The target is UPF0102 protein B5E84_09530, from Bacteria.

Target sequence: MNNRRKGSIREHLAAAYLAEQGLEILEYNYRTARGEIDLVAREGDTLVFVEVKYRKDSRMGFPQEAVTRSKQQTIRQTAAAYLAERTEGAGHPCRFDVVAVLGEEITWIRNAF

Starting binder sequence: VAPGIRFPDDPLSLEEQREGLVLARGVIRRARRARRAGRLTPSLRRVARAAQYLLDAVLRDVRADARARQ

Co-folded model of the target and the binder:
């Protein structure tokens, strides 16, 4: 069974945006029994784990786009699984970003958590 | 344009095609308005290029789906 999933349209837009910034897109929707990561990318030697958030109402920005502490922990655990499975445990610098799609706007928050 | 951009292995569903068209065209329209107003930023230009890639990929699936039905 393939653990990889096709990304949603919003995830594909976020991926295209990051690729325009020079990131290499490695995987969509990496999933384990305990969690999932929307996008995995690489910037130089750094693995970048990306949560994609969508809000329809662009008037207020993204004050509630913060990832909860519980979700952060789930994403970190899932990222550890990614490292074990996809890199055979090689020591890569890692970071966690958010790409917020707010109506027709995209905001990239580096090192979001 | 970013070479080698990959979109879903499976064809987009009709609902995904509609969503993709709405989203991509909305972004491009926003960038066009910003350009006319002299407010097009490098960031918005990049978003619009990403949206053009999405639009092209969605239209490819739309055309393929139409051919399969004939």
């Amino acid at each position: 069974m393939n653990n990889r999933r096709k990304g949603s349209i919003r995830e594909h837009l976020a991926a295209a945006y990051l690729a325009e910034q020079g990131l290499e897109i490695l995987e969509y929707n990496y999933r384990t029994a305990r969690g999932e990561i929307d996008l995995v990318a690489r910037e130089g030697d750094t693995l970048v784990f990306v949560e994609v958030k969508y809000r329809k109402d662009s008037r207020m920005g993204f004050p509630q786009e913060a990832v909860t502490r519980s979700k952060q922990q789930t994403i970190r655990q899932t990222a550890a699984a990614y490292l074990a499975e996809r890199t055979e445990g090689a020591g890569h610098p890692c970071r966690f970003d958010v790409v917020a799609v707010l109506g027709e706007e995209i905001t990239w928050i580096r090192n979001a958590f | 344009v970013a070479p080698g951009i990959r979109f879903p292995d499976d064809p987009l569903s009709l609902e995904e095609q509609r969503e993709g068209l709405v989203l991509a065209r909305g972004v491009i329209r926003r960038a066009r308005r910003a350009r006319r107003a002299g407010r097009l930023t490098p960031s918005l230009r990049r978003v619009a290029r990403a949206a053009q890639y999405l639009l092209d990929a969605v239209l490819r699936d739309v055309r393929a789906d139409a051919r399969a039905r004939q």

All structures and binding outcomes here come from computational predictions, not measurements.

## Design 1: R46N and A51M

Problem: In the binder's second helix, R46 rests against target Q21 and A51 grazes target L13. What do R46N and A51M do to target engagement?

Solution: They probably weaken it, so the starting binder remains the current lead. No reliable pose emerges to show which replacement is responsible.

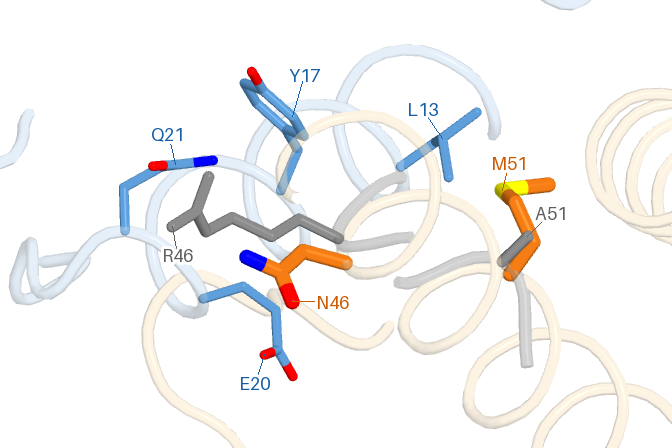
R46N and A51M are overlaid on the earlier pose, with old side chains gray, new ones orange, and target L13, Y17, E20 and Q21 blue. Here and below, any dashes link polar atoms that lie close in one sampled model; the text follows the consensus of the predictions, so the two can differ.

## Design 2: S43D

Problem: Binder S43, in the second helix, only brushes target Y17. Is the S43D variant worth pursuing for binding?

Solution: Yes, it is predicted to bind better and becomes the current lead. D43 lies against target Y17 and hydrogen-bonds to it. The carboxylate likely reaches the tyrosine hydroxyl more easily than the shorter serine does.

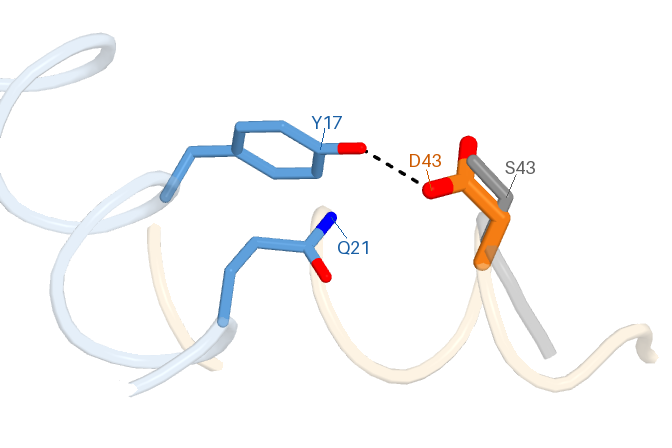
S43D is shown with target Y17 and Q21.

## Design 3: L12K

Problem: Binder loop residue L12 sits against target I9. Does L12K weaken binding?

Solution: Yes, predicted binding falls sharply, so L12 stays. The variant cannot be placed with confidence, but a charged lysine is plausibly a poor partner for the hydrophobic isoleucine.

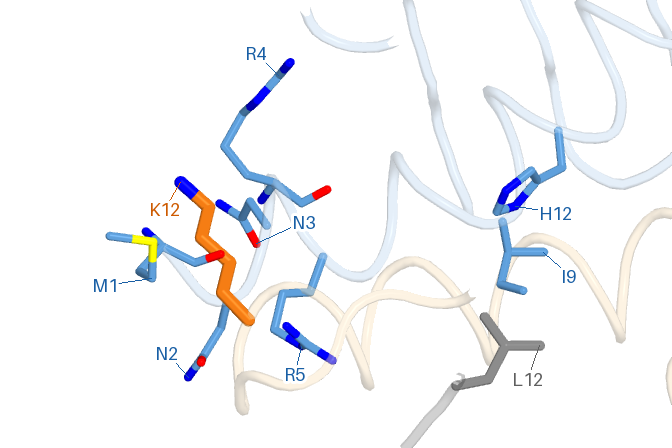
L12K is overlaid on the earlier pose near target R5, I9 and H12.

## Design 4: R46H and A50T

Problem: In the current lead's second helix, R46 lightly touches target Y17, E20 and Q21, while A50 nestles against target A16 and Y17. How do R46H and A50T affect engagement?

Solution: It is probably much weaker, and neither is kept. There is no dependable pose. Branched threonine may crowd a space suited to alanine, though its effect is not isolated.

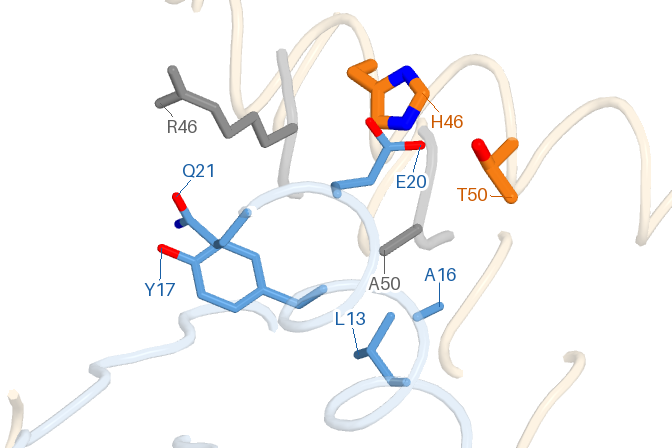
R46H and A50T are overlaid on the earlier pose beside target A16, Y17, E20 and Q21.

## Design 5: G20F

Problem: Binder G20, in the first helix, makes marginal contact with target I9. Is G20F worth pursuing?

Solution: No, it is predicted to bind far worse and is dropped. Its placement is uncertain, but glycine has no side chain, and a bulky ring may not fit in its place.

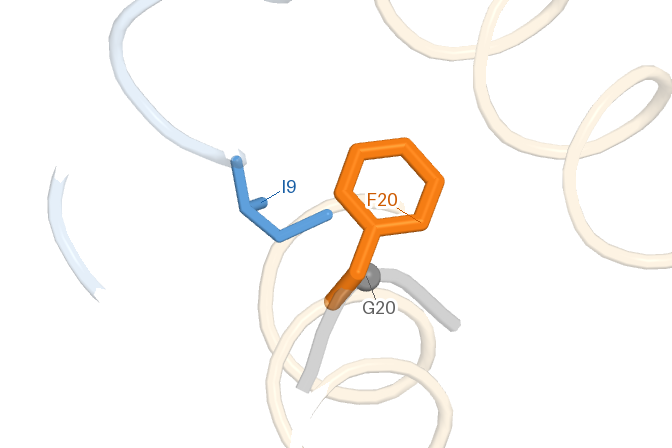
G20F is overlaid on the earlier pose beside target I9.

## Design 6: E19W

Problem: E19, in the current lead's first helix, skims target K6 and R10. Does E19W weaken binding?

Solution: Yes, the predicted loss is large, so E19 stays. No convincing pose is found. Tryptophan adds bulk and removes a negative charge near two positive target residues, and either change could hurt.

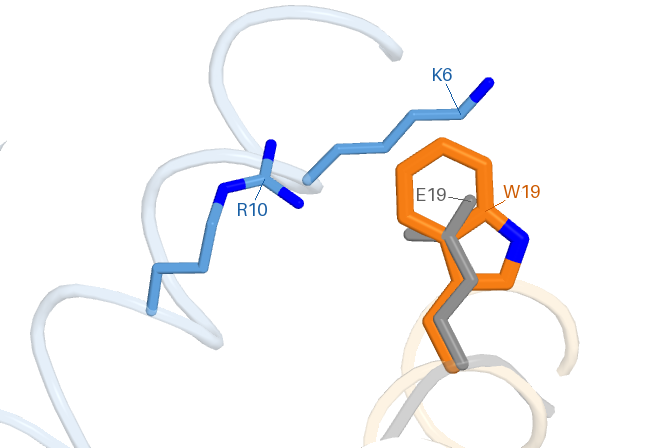
E19W is shown with target K6 and R10.

## Design 7: P8I and E16Y

Problem: Binder loop residue P8 contacts target H12 and Y28, and first-helix E16 contacts target I9. What follows for engagement from P8I and E16Y?

Solution: It is probably far weaker, and the current lead stands. Without a trustworthy pose, contacts cannot explain the loss or assign it to either replacement.

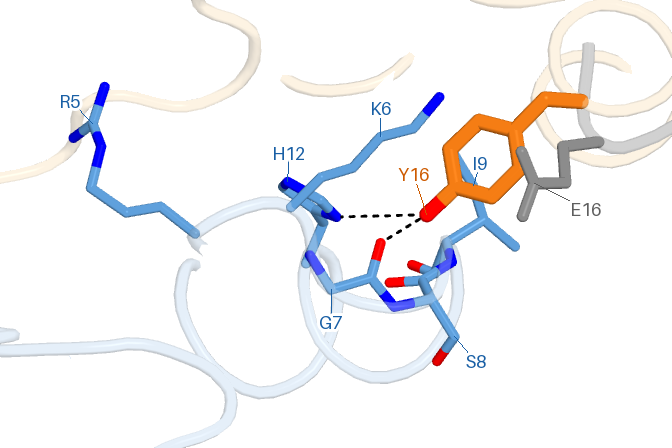
E16Y is shown with target R5 through I9 and H12.

## Design 8: V47Q

Problem: Binder V47, in the second helix, lies against target Y17 and I106. Is V47Q worth pursuing?

Solution: Yes, it is predicted to bind far better and becomes the current lead. Q47 keeps both contacts and adds a hydrogen bond to the backbone of target I106, while binder D43 gains one to target Q21. Glutamine likely suits this site because its carbons preserve packing and its amide offers a bond that valine's side chain cannot.

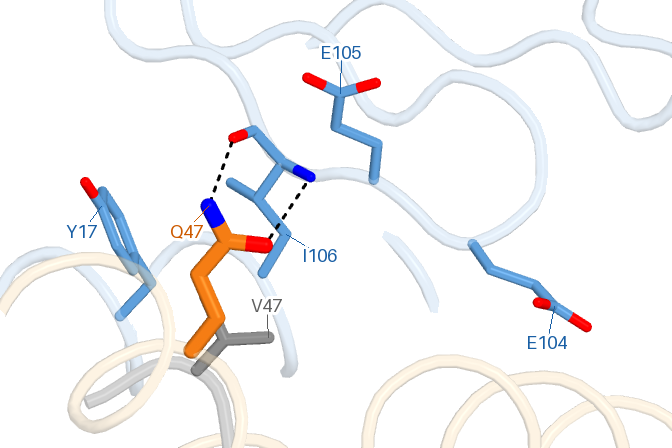
V47Q is shown with target Y17, E104, E105 and I106.

## Design 9: Q47E

Problem: Binder Q47 contacts target Y17 and I106 and hydrogen-bonds to the latter's backbone. Does Q47E weaken binding?

Solution: Yes, it is expected to, so Q47 stays. E47 makes the same contacts, although binder D43 loses its packing against target Y17. A negative charge may be costly to shield from water here, particularly near target E104 and E105.

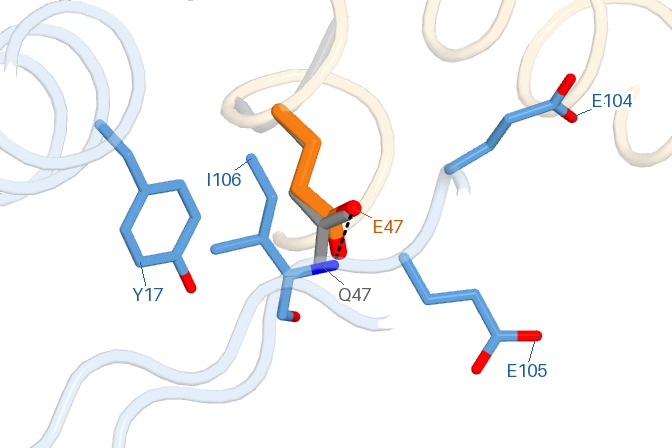
Q47E is shown with target Y17, E104, E105 and I106.

## Design 10: E19D and L54F

Problem: Binder E19 now touches target I9 and forms a salt bridge with target R10. Binder L54, in the second helix, meets target I9 and L13. How do E19D and L54F change engagement?

Solution: They probably weaken it greatly, and both are dropped. D19 loses the salt bridge and only grazes target I9, while F54 adds target H12 to leucine's contacts. Binder R29 gains a salt bridge with target E104, but binder D43 loses packing with target Y17, and binder R46 loses its hold on target Q21. Aspartate may be too short, or phenylalanine too bulky.

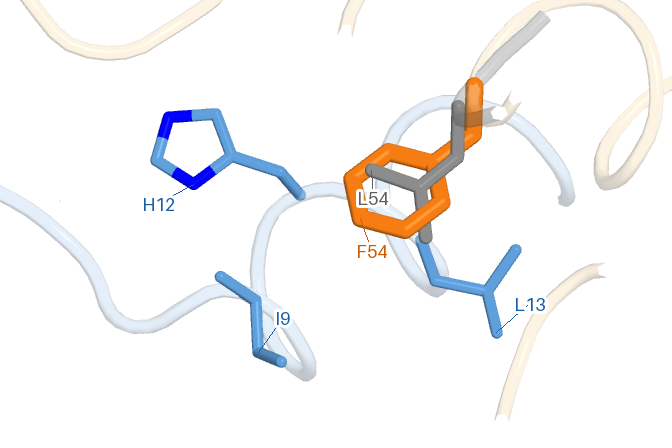
L54F is shown with target I9, H12 and L13.

## Design 11: G20M

Problem: Binder G20 still just reaches target I9. Is G20M worth pursuing?

Solution: No, modelled binding is worse, so glycine stays. M20 meets target I9 and H12, and binder L54 also picks up that histidine. However, binder L12 and L54 lose target I9, and binder E19 loses its salt bridge. Together with G20F, this suggests that bulk here disrupts the neighbors' fit.

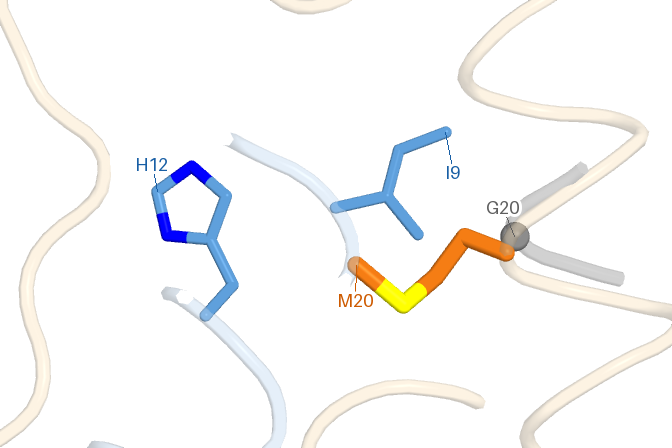
G20M is shown with target I9 and H12.

## Design 12: G4D and L12Y

Problem: In the binder's loop, G4 has no consistent target contact and L12 rests on target I9. Do G4D and L12Y weaken binding?

Solution: No, they are predicted to strengthen it, and both join the current lead. Y12 retains target I9 and adds packing and a hydrogen bond with target H12, while D4 finds no steady partner. Tyrosine's ring and hydroxyl offer a plausible explanation, but neither replacement is tested alone.

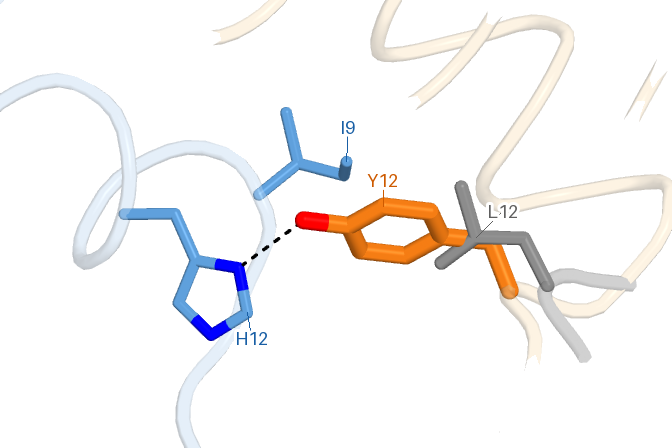
L12Y is shown with target I9 and H12.

## Design 13: P8I and E16M

Problem: Binder P8 now contacts target K6 and H12, and binder E16 contacts target I9. What do P8I and E16M mean for engagement?

Solution: Probably little changes, so the current lead stands. M16 touches target S8 and I9, I8 has no lasting contact, and binder I5 loses target A16 and A19. Tolerance of P8I here hints that E16Y is the trouble in design 7, although the backgrounds differ.

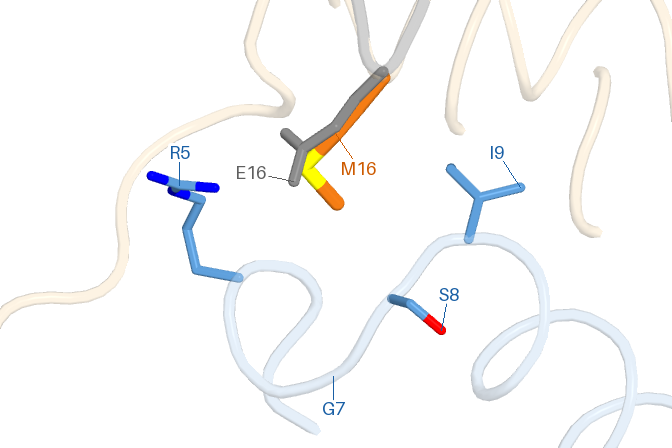
E16M is shown with target R5, G7, S8 and I9.

## Design 14: P3W and R46H

Problem: Binder loop residue P3 lies against target A19 and E20. Binder R46 contacts target E20 and Q21, hydrogen-bonding to the latter. Is the variant with P3W and R46H worth pursuing?

Solution: Not for binding, which is predicted to stay about the same, so neither is kept. The pose shifts, with W3 brushing target I25 and H46 retaining only packing against target Q21. Gains and losses elsewhere may balance. The result also casts suspicion on A50T in design 4, without isolating it.

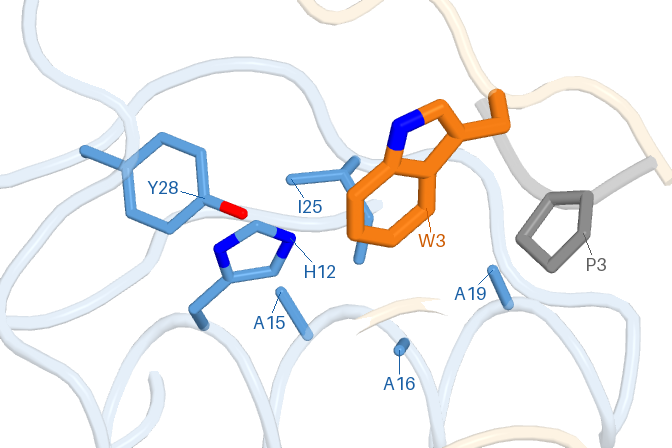
P3W is shown near target A19, I25 and Y28, with the old binder overlaid on the new pose.

## Design 15: E19Q and V27N

Problem: In the binder's first helix, E19 contacts target I9 and pairs with target R10, while V27 rests against target E104. Do E19Q and V27N weaken binding?

Solution: Yes, computed binding is far weaker, and both are dropped. No reliable pose results. Neutral glutamine cannot form the salt bridge, which fits the other losses involving binder position 19, but swapping valine for polar asparagine may also matter.

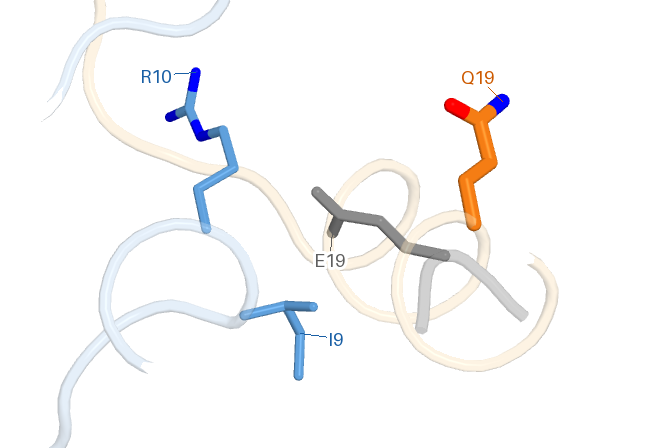
E19Q is shown with target I9 and R10.

## Design 16: R6W and P8Y

Problem: In the binder's loop, R6 grazes target Y28 and P8 contacts target K6 and H12. How do R6W and P8Y affect engagement?

Solution: It is probably about unchanged, and neither is kept. W6 brushes target H12, and Y8 lies against target N3 and R4. Binder Y12 and Y53 gain contacts while binder I5, F7 and L23 lose some, suggesting that the loop can trade partners at little cost.

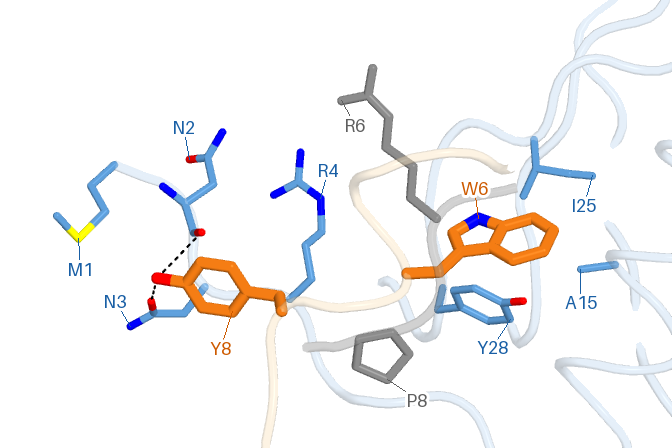
R6W and P8Y are shown with target N3, R4 and Y28.

## What the predictions favor

The best overall is design 12, which carries G4D, L12Y, S43D and V47Q and is predicted to bind far better than the start.

Final binder sequence: VAPDIRFPDDPYSLEEQREGLVLARGVIRRARRARRAGRLTPDLRRQARAAQYLLDAVLRDVRADARARQ

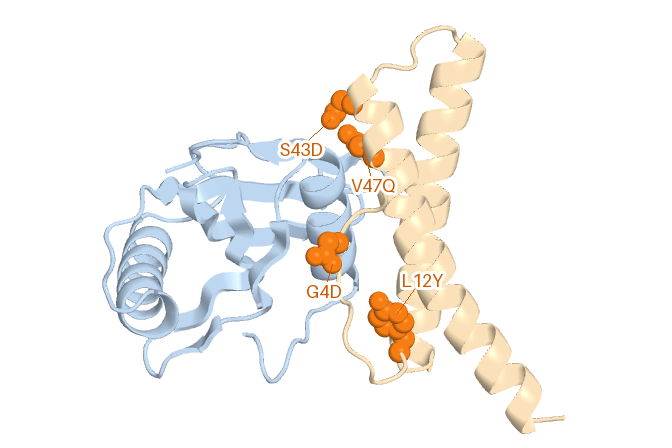
The final complex shows the target in pale blue and the binder in pale orange, with side chains that differ from the start as orange spheres.

Around target Y17, the predictions favor polar side chains that both pack and hydrogen-bond. Aspartate at binder position 43 reaches target Y17 and Q21, and neutral glutamine at binder position 47 reaches the backbone of target I106. Nearby, binder A50 fits against target A16 and Y17, and binder R49 pairs with target E20.

Around target I9 and L13, they favor hydrophobic packing from binder L23 and L54, glycine at position 20, and probably tyrosine at 12, which also bonds to target H12. Binder E19 supplies the charge and reach to meet target R10. Binder V27, R30 and R33 cover target E104 and E105 through packing and salt bridges. Binder loop positions 3, 6 and 8 appear more forgiving.

In the binder, the predictions argue against lysine at 12, bulk at 20 and negative charge at 47. Every design replacing E19 also fares much worse. Tyrosine at 16, asparagine at 27 or 46, and larger residues at 50, 51 or 54 deserve caution, though that evidence comes only from paired replacements.